Substitutions in a minibinder against a PilZ domain-containing protein

A tyrosine on a β-strand, flanked by valine and isoleucine side chains, marked this binding site on a PilZ domain-containing protein from unclassified Acidobacteriota. Arginines, lysines and glutamates also lined the site. The binder was a 63-residue design with two helices.

Target sequence: MPEPNRRSSERRRVPRIKVDFPVTVNWGRKQYKWRAEEFSEYGILLVAPQKELVGQEISIQLTLEPPDTPLALQGMVVYSIAAGLGVRFKNVSPQQQAILTHYVQERGIGIAKPSSTKGKQPSA

Starting binder sequence: MSEELEEKLDEQVQEWVEDYIDNYREYNGGDGDDLSDAEKEAAIEEIYKALRKFVASEAAAAA

Co-folded model of the target and the binder:
Amino acid sequence: MPEPNRRSSERRRVPRIKVDFPVTVNWGRKQYKWRAEEFSEYGILLVAPQKELVGQEISIQLTLEPPDTPLALQGMVVYSIAAGLGVRFKNVSPQQQAILTHYVQERGIGIAKPSSTKGKQPSA
Amino acid sequence: MSEELEEKLDEQVQEWVEDYIDNYREYNGGDGDDLSDAEKEAAIEEIYKALRKFVASEAAAAA
């Protein structure tokens, strides 16, 4: 069992790894071929310009390597930045969850660290 | 009757807003240029809308 530092705050920052593989996205009758730039057990950052997808559900098909492990996932596009779209997976089956978790753990080396917390809160 | 949904939503929004800010800084090529207050509020609202749908969908599946 991995050792959690904190159950509440620290666990919110799920490990993310940098990746570079092709992803096929389906939205309605449209199909896009984009690349993943970041990947975690519950989300993916897609290199994609389609800001109109924010707030929409999409289908995601990808193959994790090695070994070649095809996955068909559903996700909700949560935000857009200039580099791409932040997507959260939904309706992930227990088998899919295990594959995602294992892949991230096998590839992840130190990416789980939170980024800077430099947000200076204004005084009233 | 959605107090539990509101709590889940609040927790996920905070996490995904932080994720948005970190990725914005890292992948937009800025060296820490802060978003204006208006830009931050717009991003937060957009994230709220997306995650509200997500949380509601999960709650409906659980029911």

All structures and binding effects described here were computed, and would need to be confirmed by experiment. In the starting model, binder helix 1 lay across target Tyr79 and Ile81, while helix 2 covered target Met76 and Val78. Each mutant was made from the best design so far, initially the starting binder. Residues belong to the binder unless identified as the target's.

Mutant 1. The substitutions were tyrosine 20 to isoleucine in helix 1 and glutamate 46 to methionine in helix 2. Tyr20 had rested against target Tyr79 and Ile81, and Glu46 against target Val54. The complex was predicted to be far looser than with the starting binder, which was retained. The mutant could not be placed reliably. Losing a broad aromatic face at position 20 may have mattered, but the two changes were not separated.

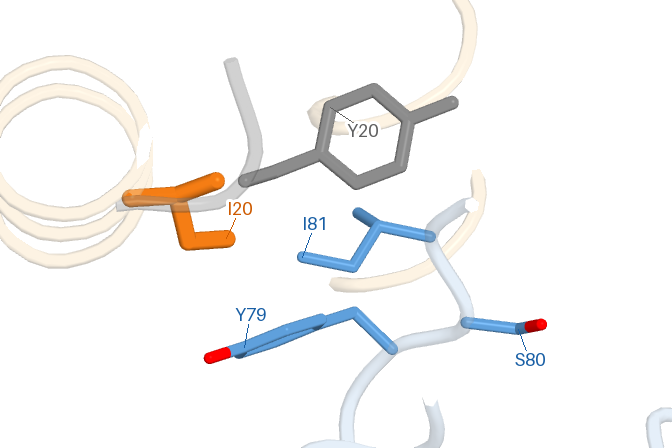
Tyrosine 20 to isoleucine, with the old side chain in gray, the new one in orange, and target Tyr79, Ser80 and Ile81 in blue. The close-ups each come from a single predicted structure, whose polar contacts are dashed; the description keeps to bonds found in a majority of the models.

Mutant 2. This mutant combined glutamine 14 to arginine, glutamate 15 to arginine, glutamate 18 to alanine and glutamate 46 to aspartate. In helix 1, Gln14 had no stable contact, Glu15 grazed target Arg13, and Glu18 formed a salt bridge with it. Glu46 touched target Val54. The binding prediction was greatly weakened relative to the starting design, and the set was discarded. No dependable arrangement emerged. Removing acids and adding arginines beside an arginine-rich target loop plausibly turned attraction into repulsion.

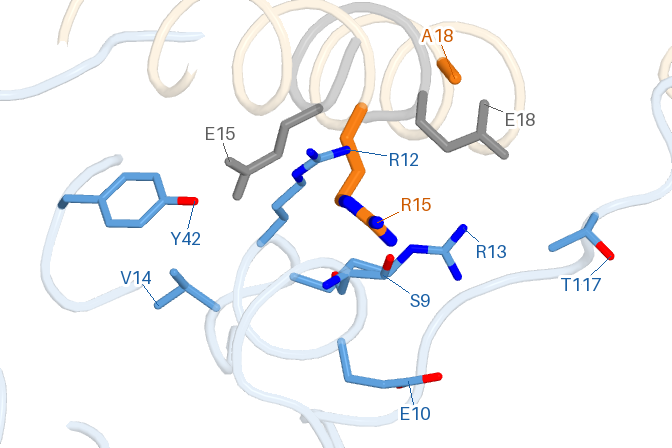
Glutamate 15 to arginine and glutamate 18 to alanine, overlaid on the earlier pose, with target Arg12, Arg13, Val14 and Tyr42.

Mutant 3. Helix 2 received leucine 51 to glutamine and glutamate 58 to arginine. Leu51 had leaned on target Val78, whereas Glu58 had no regular partner. Following these substitutions, the binder was expected to bind more weakly, and neither was kept. Gln51 met target Met76, and Arg58 only brushed target Lys90. Tyr27 lost contact with target Ile81, and Lys53 lost its hydrogen bond to the backbone of target Gly55. A polar amide probably suited the nonpolar patch less well, although the added positive charge could also have contributed.

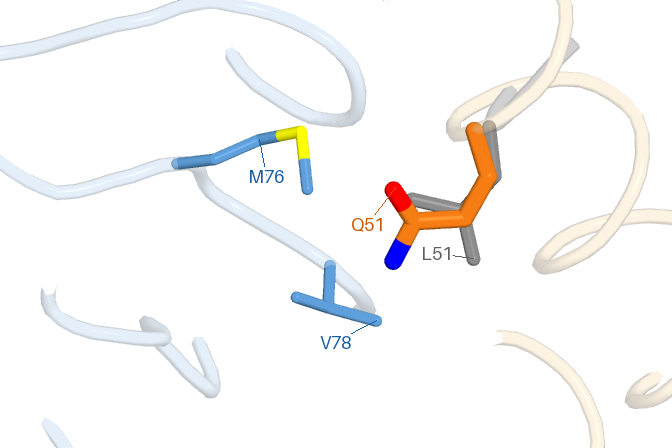
Leucine 51 to glutamine, with the old binder overlaid on the new pose, beside target Met76 and Val78.

Mutant 4. The changes, all in helix 2, were isoleucine 47 to threonine, alanine 50 to phenylalanine, leucine 51 to isoleucine and phenylalanine 54 to tyrosine. The first three residues had touched target Val78, with Ile47 also reaching target Tyr79. Phe54 lay on target Arg88, Phe89 and Lys90. The modelled complex was far looser, so the starting design remained. Its geometry was unresolved. Reshaping so much of one face may have spoiled the fit, but no single substitution could be blamed.

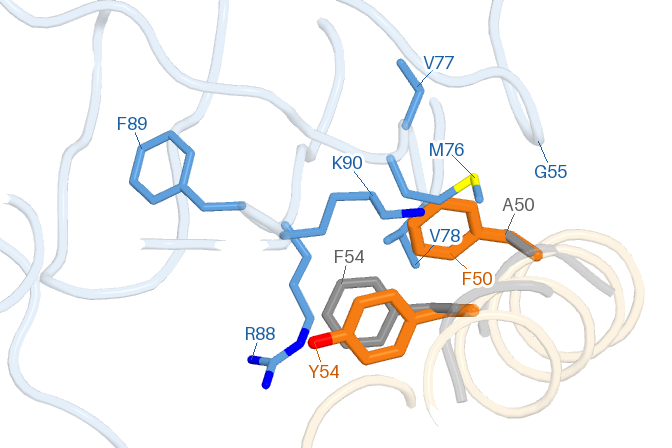
Alanine 50 to phenylalanine and phenylalanine 54 to tyrosine, overlaid on the earlier pose, with target Met76, Val78, Arg88 and Lys90.

Mutant 5. Alanine 50 to tryptophan was paired with alanine 63 to glutamine. Ala50 had touched target Val78, while the terminal Ala63 made no lasting contact. Computed binding improved, and this became the best design so far. Trp50 reached target Val54 and Gly55, and Gln63 stayed free. Gln12 gained a hydrogen bond to target Arg88, while Lys53 lost its bond to target Gly55. Extra surface covered by the indole ring was the likeliest explanation, although that substitution was not tested alone.

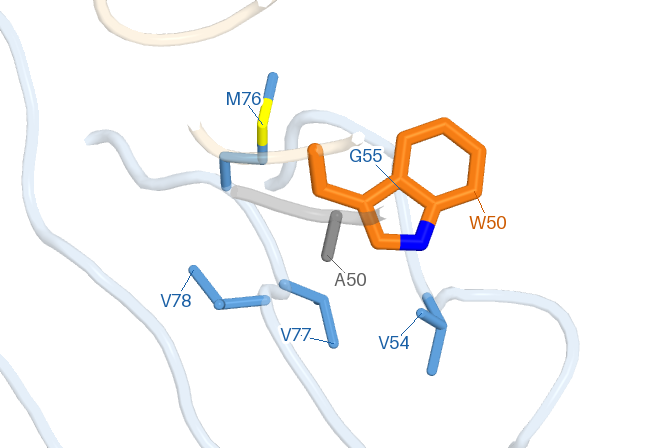
Alanine 50 to tryptophan, with target Val54, Gly55, Met76 and Val78.

Mutant 6. The substitutions were glutamate 15 to lysine and leucine 51 to phenylalanine. Glu15 had lightly touched target Arg13 and Tyr42, and Leu51 sat against target Val78. The complex was predicted to be much looser than with the best design so far, and both were dropped. No trustworthy placement was found. Lysine may have been repelled by the target's basic loop, or the rigid ring may have crowded the interface.

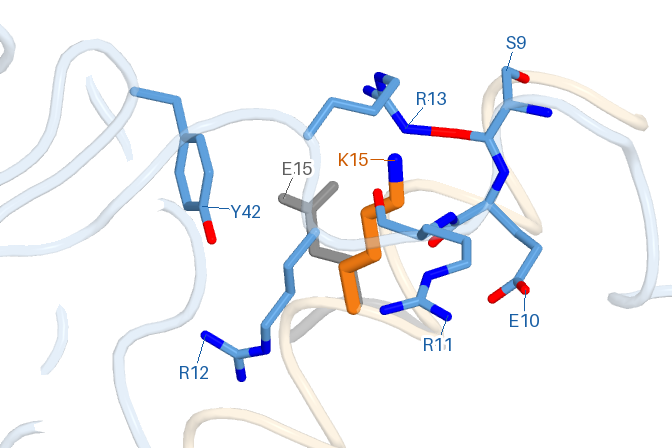
Glutamate 15 to lysine, overlaid on the earlier pose, with target Arg11, Arg12, Arg13 and Tyr42.

Mutant 7. Helix 1 received glutamate 11 to glutamine, glutamine 14 to isoleucine, tyrosine 24 to asparagine and tyrosine 27 to isoleucine. Glu11 and Gln14 had no persistent partners, and Tyr24 touched target Ile81. Tyr27 lay against target Glu37, Glu38 and Leu45, hydrogen bonding to target Glu38. The binding estimate was sharply weakened, and the mutant was set aside. Its position on the target was uncertain. Removing both tyrosines presumably cost packing surface, and isoleucine had no hydroxyl to offer.

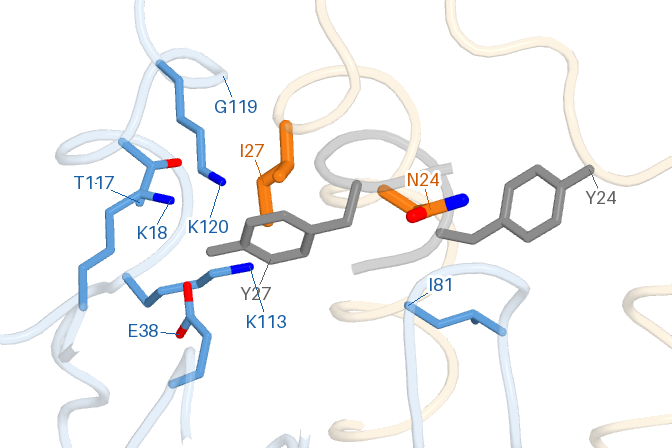
Tyrosine 27 to isoleucine and tyrosine 24 to asparagine, overlaid on the earlier pose, with target Lys18, Glu38 and Ile81.

Mutant 8. Lysine 53 to leucine was combined with phenylalanine 54 to leucine in helix 2. Lys53 no longer had a stable contact, while Phe54 touched target Met76, Arg88, Phe89 and Lys90. Following these substitutions, the binder was predicted to bind more strongly, and both were carried forward. Leu53 had no regular partner, Leu54 kept target Met76 and Arg88, and Asp22 gained a salt bridge to target Arg13. Leucine may have fitted position 54 more easily, or removing a positive charge may have helped against this basic site.

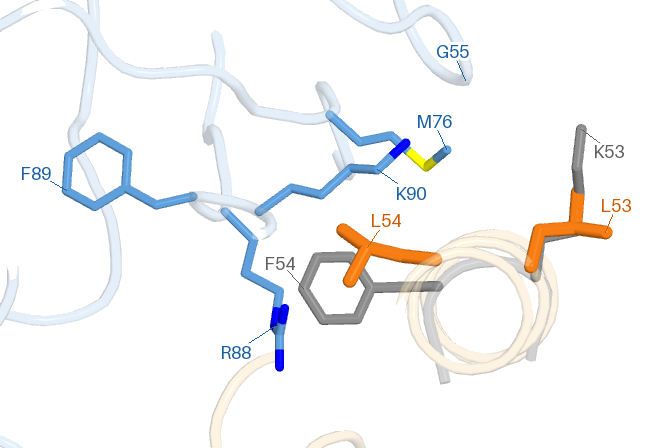
Phenylalanine 54 to leucine and lysine 53 to leucine, with target Gly55, Met76, Arg88 and Lys90.

Mutant 9. The changes were glutamine 14 to asparagine, isoleucine 47 to alanine, leucine 54 to methionine and glutamate 58 to valine. Gln14 had been free, Ile47 touched target Tyr79, and Leu54 touched target Met76 and Arg88. Glu58 now formed a salt bridge with target Arg88, contacted target Lys90 and hydrogen bonded to the backbone of target Asn91. The computed complex was far looser, and the set was rejected. No reliable structure was obtained. Shortening Ile47 and removing the Glu58 carboxylate were both plausible causes.

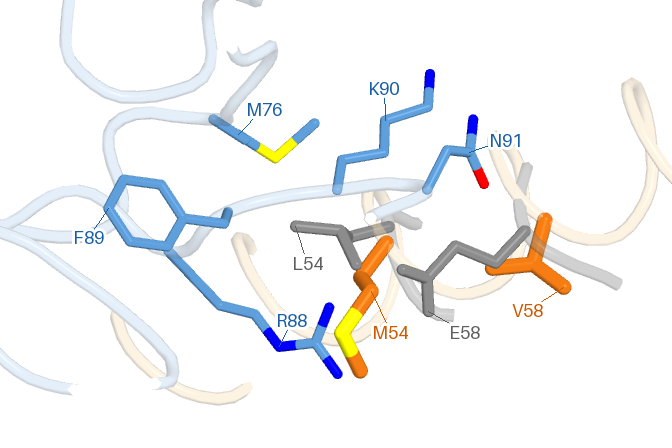
Leucine 54 to methionine and glutamate 58 to valine, overlaid on the earlier pose, with target Met76, Arg88, Lys90 and Asn91.

Mutant 10. Tryptophan 16 to phenylalanine was paired with leucine 54 to phenylalanine. Trp16, in helix 1, had contacted target Gly43, Val78, Tyr79, Val87 and Arg88, and Leu54 target Met76 and Arg88. Predicted binding was greatly weakened, and the pair was not adopted. Phe16 met target Tyr42, Val78, Val87 and Arg88, and Phe54 met target Arg88 and Lys90. Glu18 gained a salt bridge to target Arg13, but Glu58 lost its bridge to target Arg88. That loss, with the lapsed contact between position 54 and target Met76, suggested a poorer seat for helix 2.

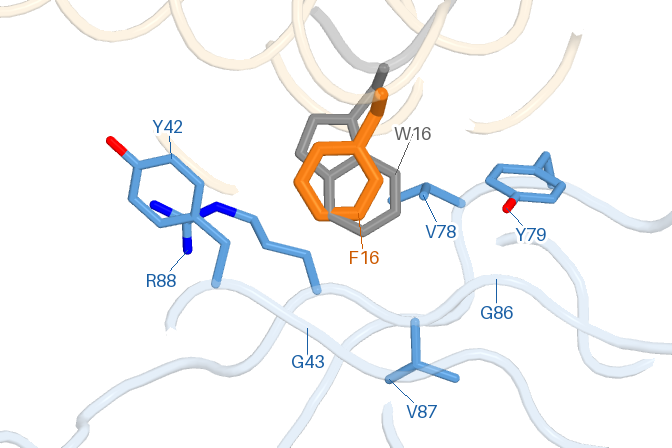
Tryptophan 16 to phenylalanine, with target Tyr42, Val78, Tyr79 and Arg88.

Mutant 11. The substitutions were aspartate 19 to leucine and leucine 54 to isoleucine. Asp19, in helix 1, had formed a salt bridge with target Arg16 and a hydrogen bond with target Tyr79, while lying near the like-charged target Glu38. Leu54 touched target Met76 and Arg88. Afterwards, the binder was expected to bind far more weakly, and neither change was kept. The binder shifted, leaving Leu19 grazing target Tyr42 and Ile54 on target Met76. Glu15 and Asp22 lost contacts with target Arg13, and Glu58 its bond to target Asn91. Lost polar anchoring or the branching of isoleucine may have caused the movement.

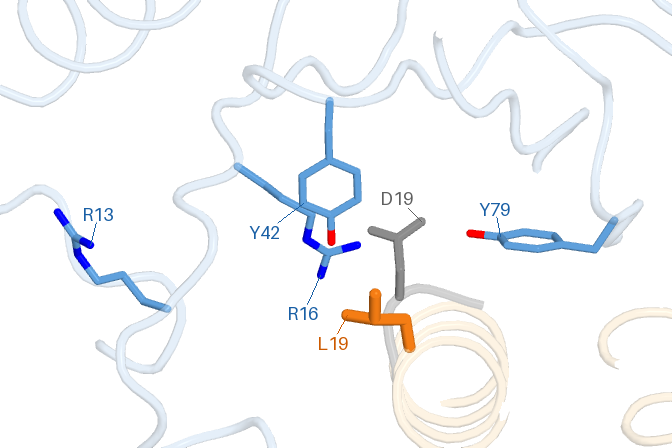
Aspartate 19 to leucine, with target Arg13, Arg16, Tyr42 and Tyr79.

Mutant 12. Helix 1 received tyrosine 20 to glutamate and glutamate 26 to histidine. Tyr20 had covered target Tyr79 and Ile81, and Glu26 formed a salt bridge with target Lys18 close to target Glu38. The complex was modelled as much looser, leaving the best design so far unchanged. The mutant found no well-defined position. As in mutant 1, losing the ring at position 20 was a likely factor, here compounded by placing a charge against nonpolar surface.

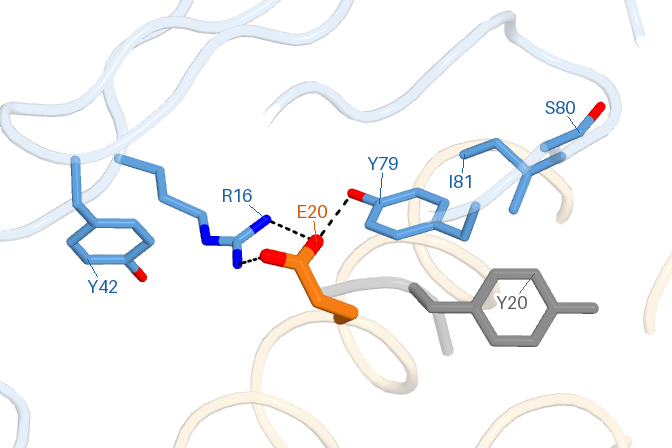
Tyrosine 20 to glutamate, with target Tyr79, Ser80 and Ile81.

Mutant 13. This mutant combined glutamate 6 to leucine, tryptophan 16 to phenylalanine, asparagine 23 to aspartate and glutamate 26 to lysine, all in helix 1. Glu6 had been free, Trp16 sat among target Val78, Tyr79, Arg88 and their neighbours, Asn23 hydrogen bonded to target Tyr79, and Glu26 lay by target Lys18 and Glu38. The binding prediction improved, and all four were carried forward. Leu6 remained free, and Phe16 touched target Tyr42, Val78 and Arg88. Asp23 kept the hydrogen bond, formed a salt bridge with target Arg16 and touched target Leu45 and Ile81, although it lay near target Glu38. Lys26 paired with that glutamate. Asp19 lost its bond to target Tyr79, and Asp22 a bridge to target Arg16. Better charge matching probably outweighed these losses, but individual contributions were not resolved.

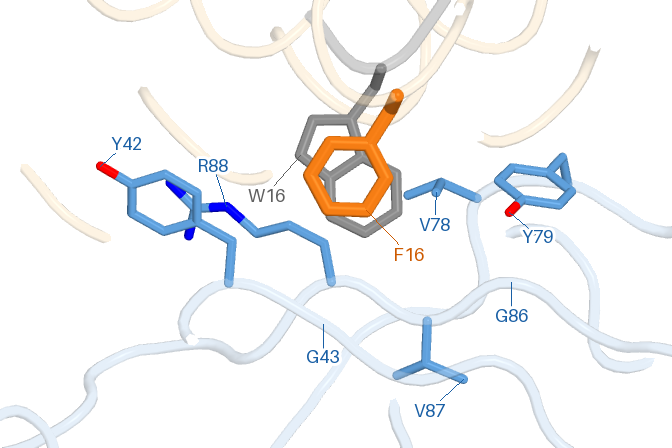
Tryptophan 16 to phenylalanine, with target Tyr42, Gly43, Val78 and Arg88.

Mutant 14. Glutamate 11 to aspartate was paired with phenylalanine 16 to tryptophan. Glu11 had no lasting contact, and Phe16 touched target Tyr42, Val78 and Arg88. Following these substitutions, the binder was predicted to bind more weakly, and both were dropped. Asp11 stayed free, while Trp16 reached target Tyr42, Gly43, Tyr79, Val87 and Arg88 but not target Val78. Glu15 lost contact with target Val14. The wider reach of tryptophan did not explain the result, and the lower helix propensity of aspartate may have contributed.

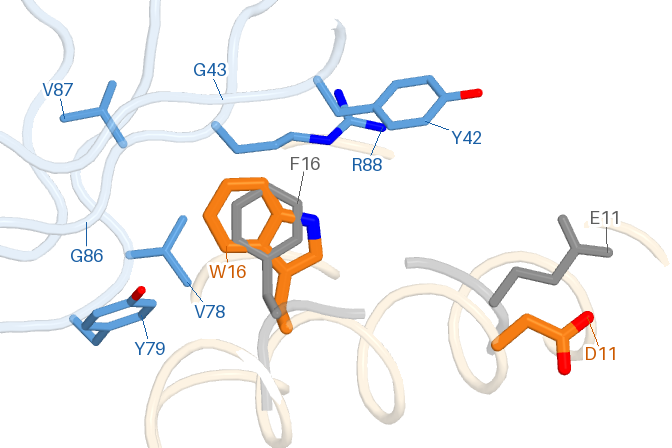
Phenylalanine 16 to tryptophan and glutamate 11 to aspartate, with target Tyr42, Val78, Tyr79 and Arg88.

Mutant 15. The changes were glutamate 7 to aspartate, phenylalanine 16 to tyrosine, aspartate 22 to tryptophan and leucine 54 to phenylalanine. Glu7 had been free, and Phe16 touched target Tyr42, Val78 and Arg88. Asp22 paired with target Arg13, and Leu54 lay on target Met76, Arg88 and Lys90. The predicted complex was far looser, and the set was discarded. The binder moved, placing Tyr16 on target Met76, Val78 and Arg88, Trp22 on target Arg12, and Phe54 on target Glu57, Met76 and Lys90. Asp7 remained free. Asp23 gained a bridge to target Arg12, but Gln12 lost its bond to target Arg88. Three larger side chains may have prevented the earlier fit.

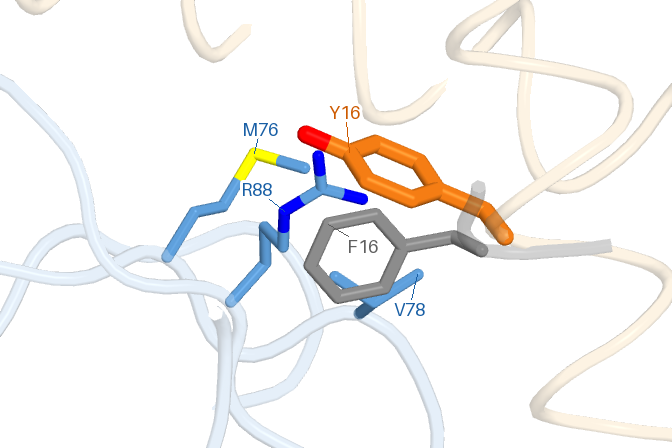
Phenylalanine 16 to tyrosine, with the old binder overlaid on the new pose, beside target Met76, Val78 and Arg88.

Mutant 16. The substitutions were tyrosine 27 to histidine and leucine 54 to tyrosine. Tyr27 had hydrogen bonded to target Lys18 and Glu38 and rested on target Glu37, Glu38, Leu45 and Ile81. Leu54 touched target Met76, Arg88 and Lys90. Computed binding was greatly weakened, and neither was retained. His27 kept only target Ile81, both Tyr54 and Trp50 missed target Met76, and Ser57 lost its hydrogen bond to target Lys90. Histidine was probably too short for the polar partners, while the bulkier residue at position 54 may have disturbed helix 2.

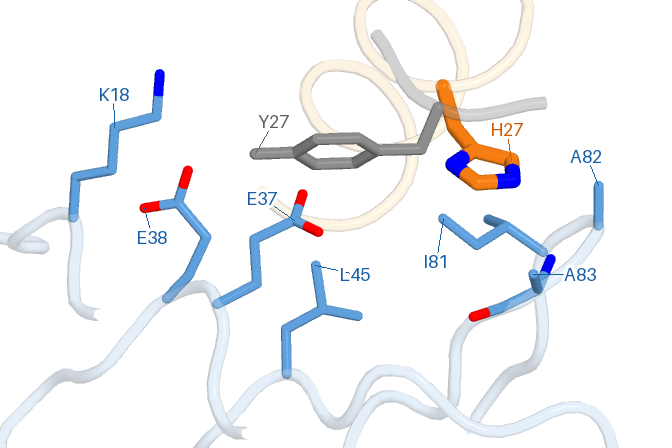
Tyrosine 27 to histidine, with target Lys18, Glu37, Glu38, Leu45 and Ile81.

Mutant 17. Aspartate 19 to tyrosine was combined with alanine 61 to glutamate. Asp19 had formed salt bridges with target Arg13 and Arg16, and Ala61, late in helix 2, just reached target Asn91. After these changes, the binder was expected to bind about as strongly as before, and the best design so far stood. Tyr19 lay against target Arg16 and Tyr79 and hydrogen bonded to target Ser40, with a backbone hydrogen bond to target Arg16. Glu61 paired with target Lys90 and hydrogen bonded to target Asn91. These gains may have offset the lost salt bridges.

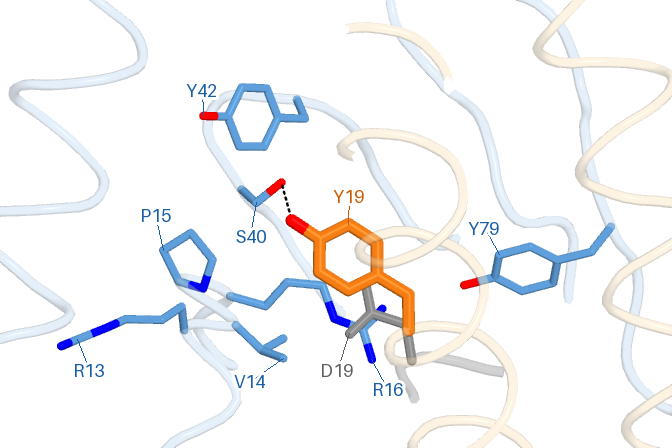
Aspartate 19 to tyrosine, with target Arg13, Arg16, Ser40 and Tyr79.

Mutant 18. Helix 2 received leucine 54 to valine and serine 57 to asparagine. Leu54 had touched target Met76, Arg88 and Lys90, and Ser57 hydrogen bonded to target Lys90. The complex was predicted to be far looser, and both were rejected. No clear binding mode emerged. Valine, shorter and less suited to a helix, may have failed to fill the space, and asparagine may not have preserved the hydrogen bond.

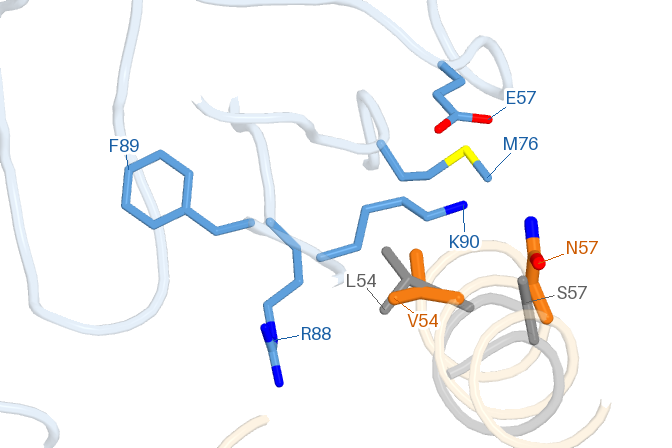
Leucine 54 to valine and serine 57 to asparagine, with target Met76, Arg88, Phe89 and Lys90.

The best design overall was mutant 13, which also carried the substitutions of mutants 5 and 8. It was predicted to bind far better than the starting binder, and its interface was modelled with confidence.

Final binder sequence: MSEELLEKLDEQVQEFVEDYIDDYRKYNGGDGDDLSDAEKEAAIEEIYKWLRLLVASEAAAAQ

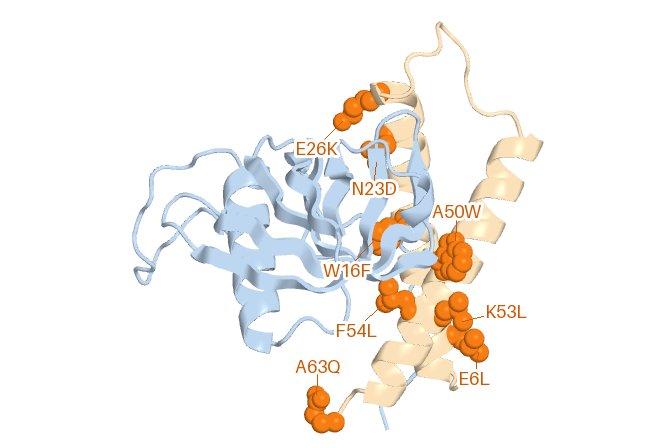
The whole final complex, with the target in pale blue, the binder in pale orange and side chains that differ from the start as orange spheres.

Taken together, the predictions favored nonpolar packing on the target's strands, bordered by matched charges. Because every mutant carried several substitutions, preferences at single positions remained inferences. On helix 1, the favored residues were Phe16 against target Tyr42, Val78 and Arg88, Tyr20 on target Tyr79 and Ile81, and Tyr27 reaching target Lys18, Glu38 and Leu45. Tryptophan was also accommodated at position 16. Acids at positions 15, 18, 19, 22 and 23 faced target Arg13 and Arg16, and Lys26 complemented target Glu38. Position 19 also accepted tyrosine when accompanied by Glu61.

On helix 2, the predictions favored Ile47, Trp50, Leu51 and Leu54 over target Val54, Met76, Val78 and Tyr79, with Ser57 and Glu58 engaging target Lys90 and Arg88. Every mutant that replaced Leu54, even conservatively, was predicted to bind much more weakly. The predictions also argued against positive charge at position 15, removal of the tyrosines at positions 20 and 27, smaller side chains at position 47, and polar or aromatic replacements for Leu51.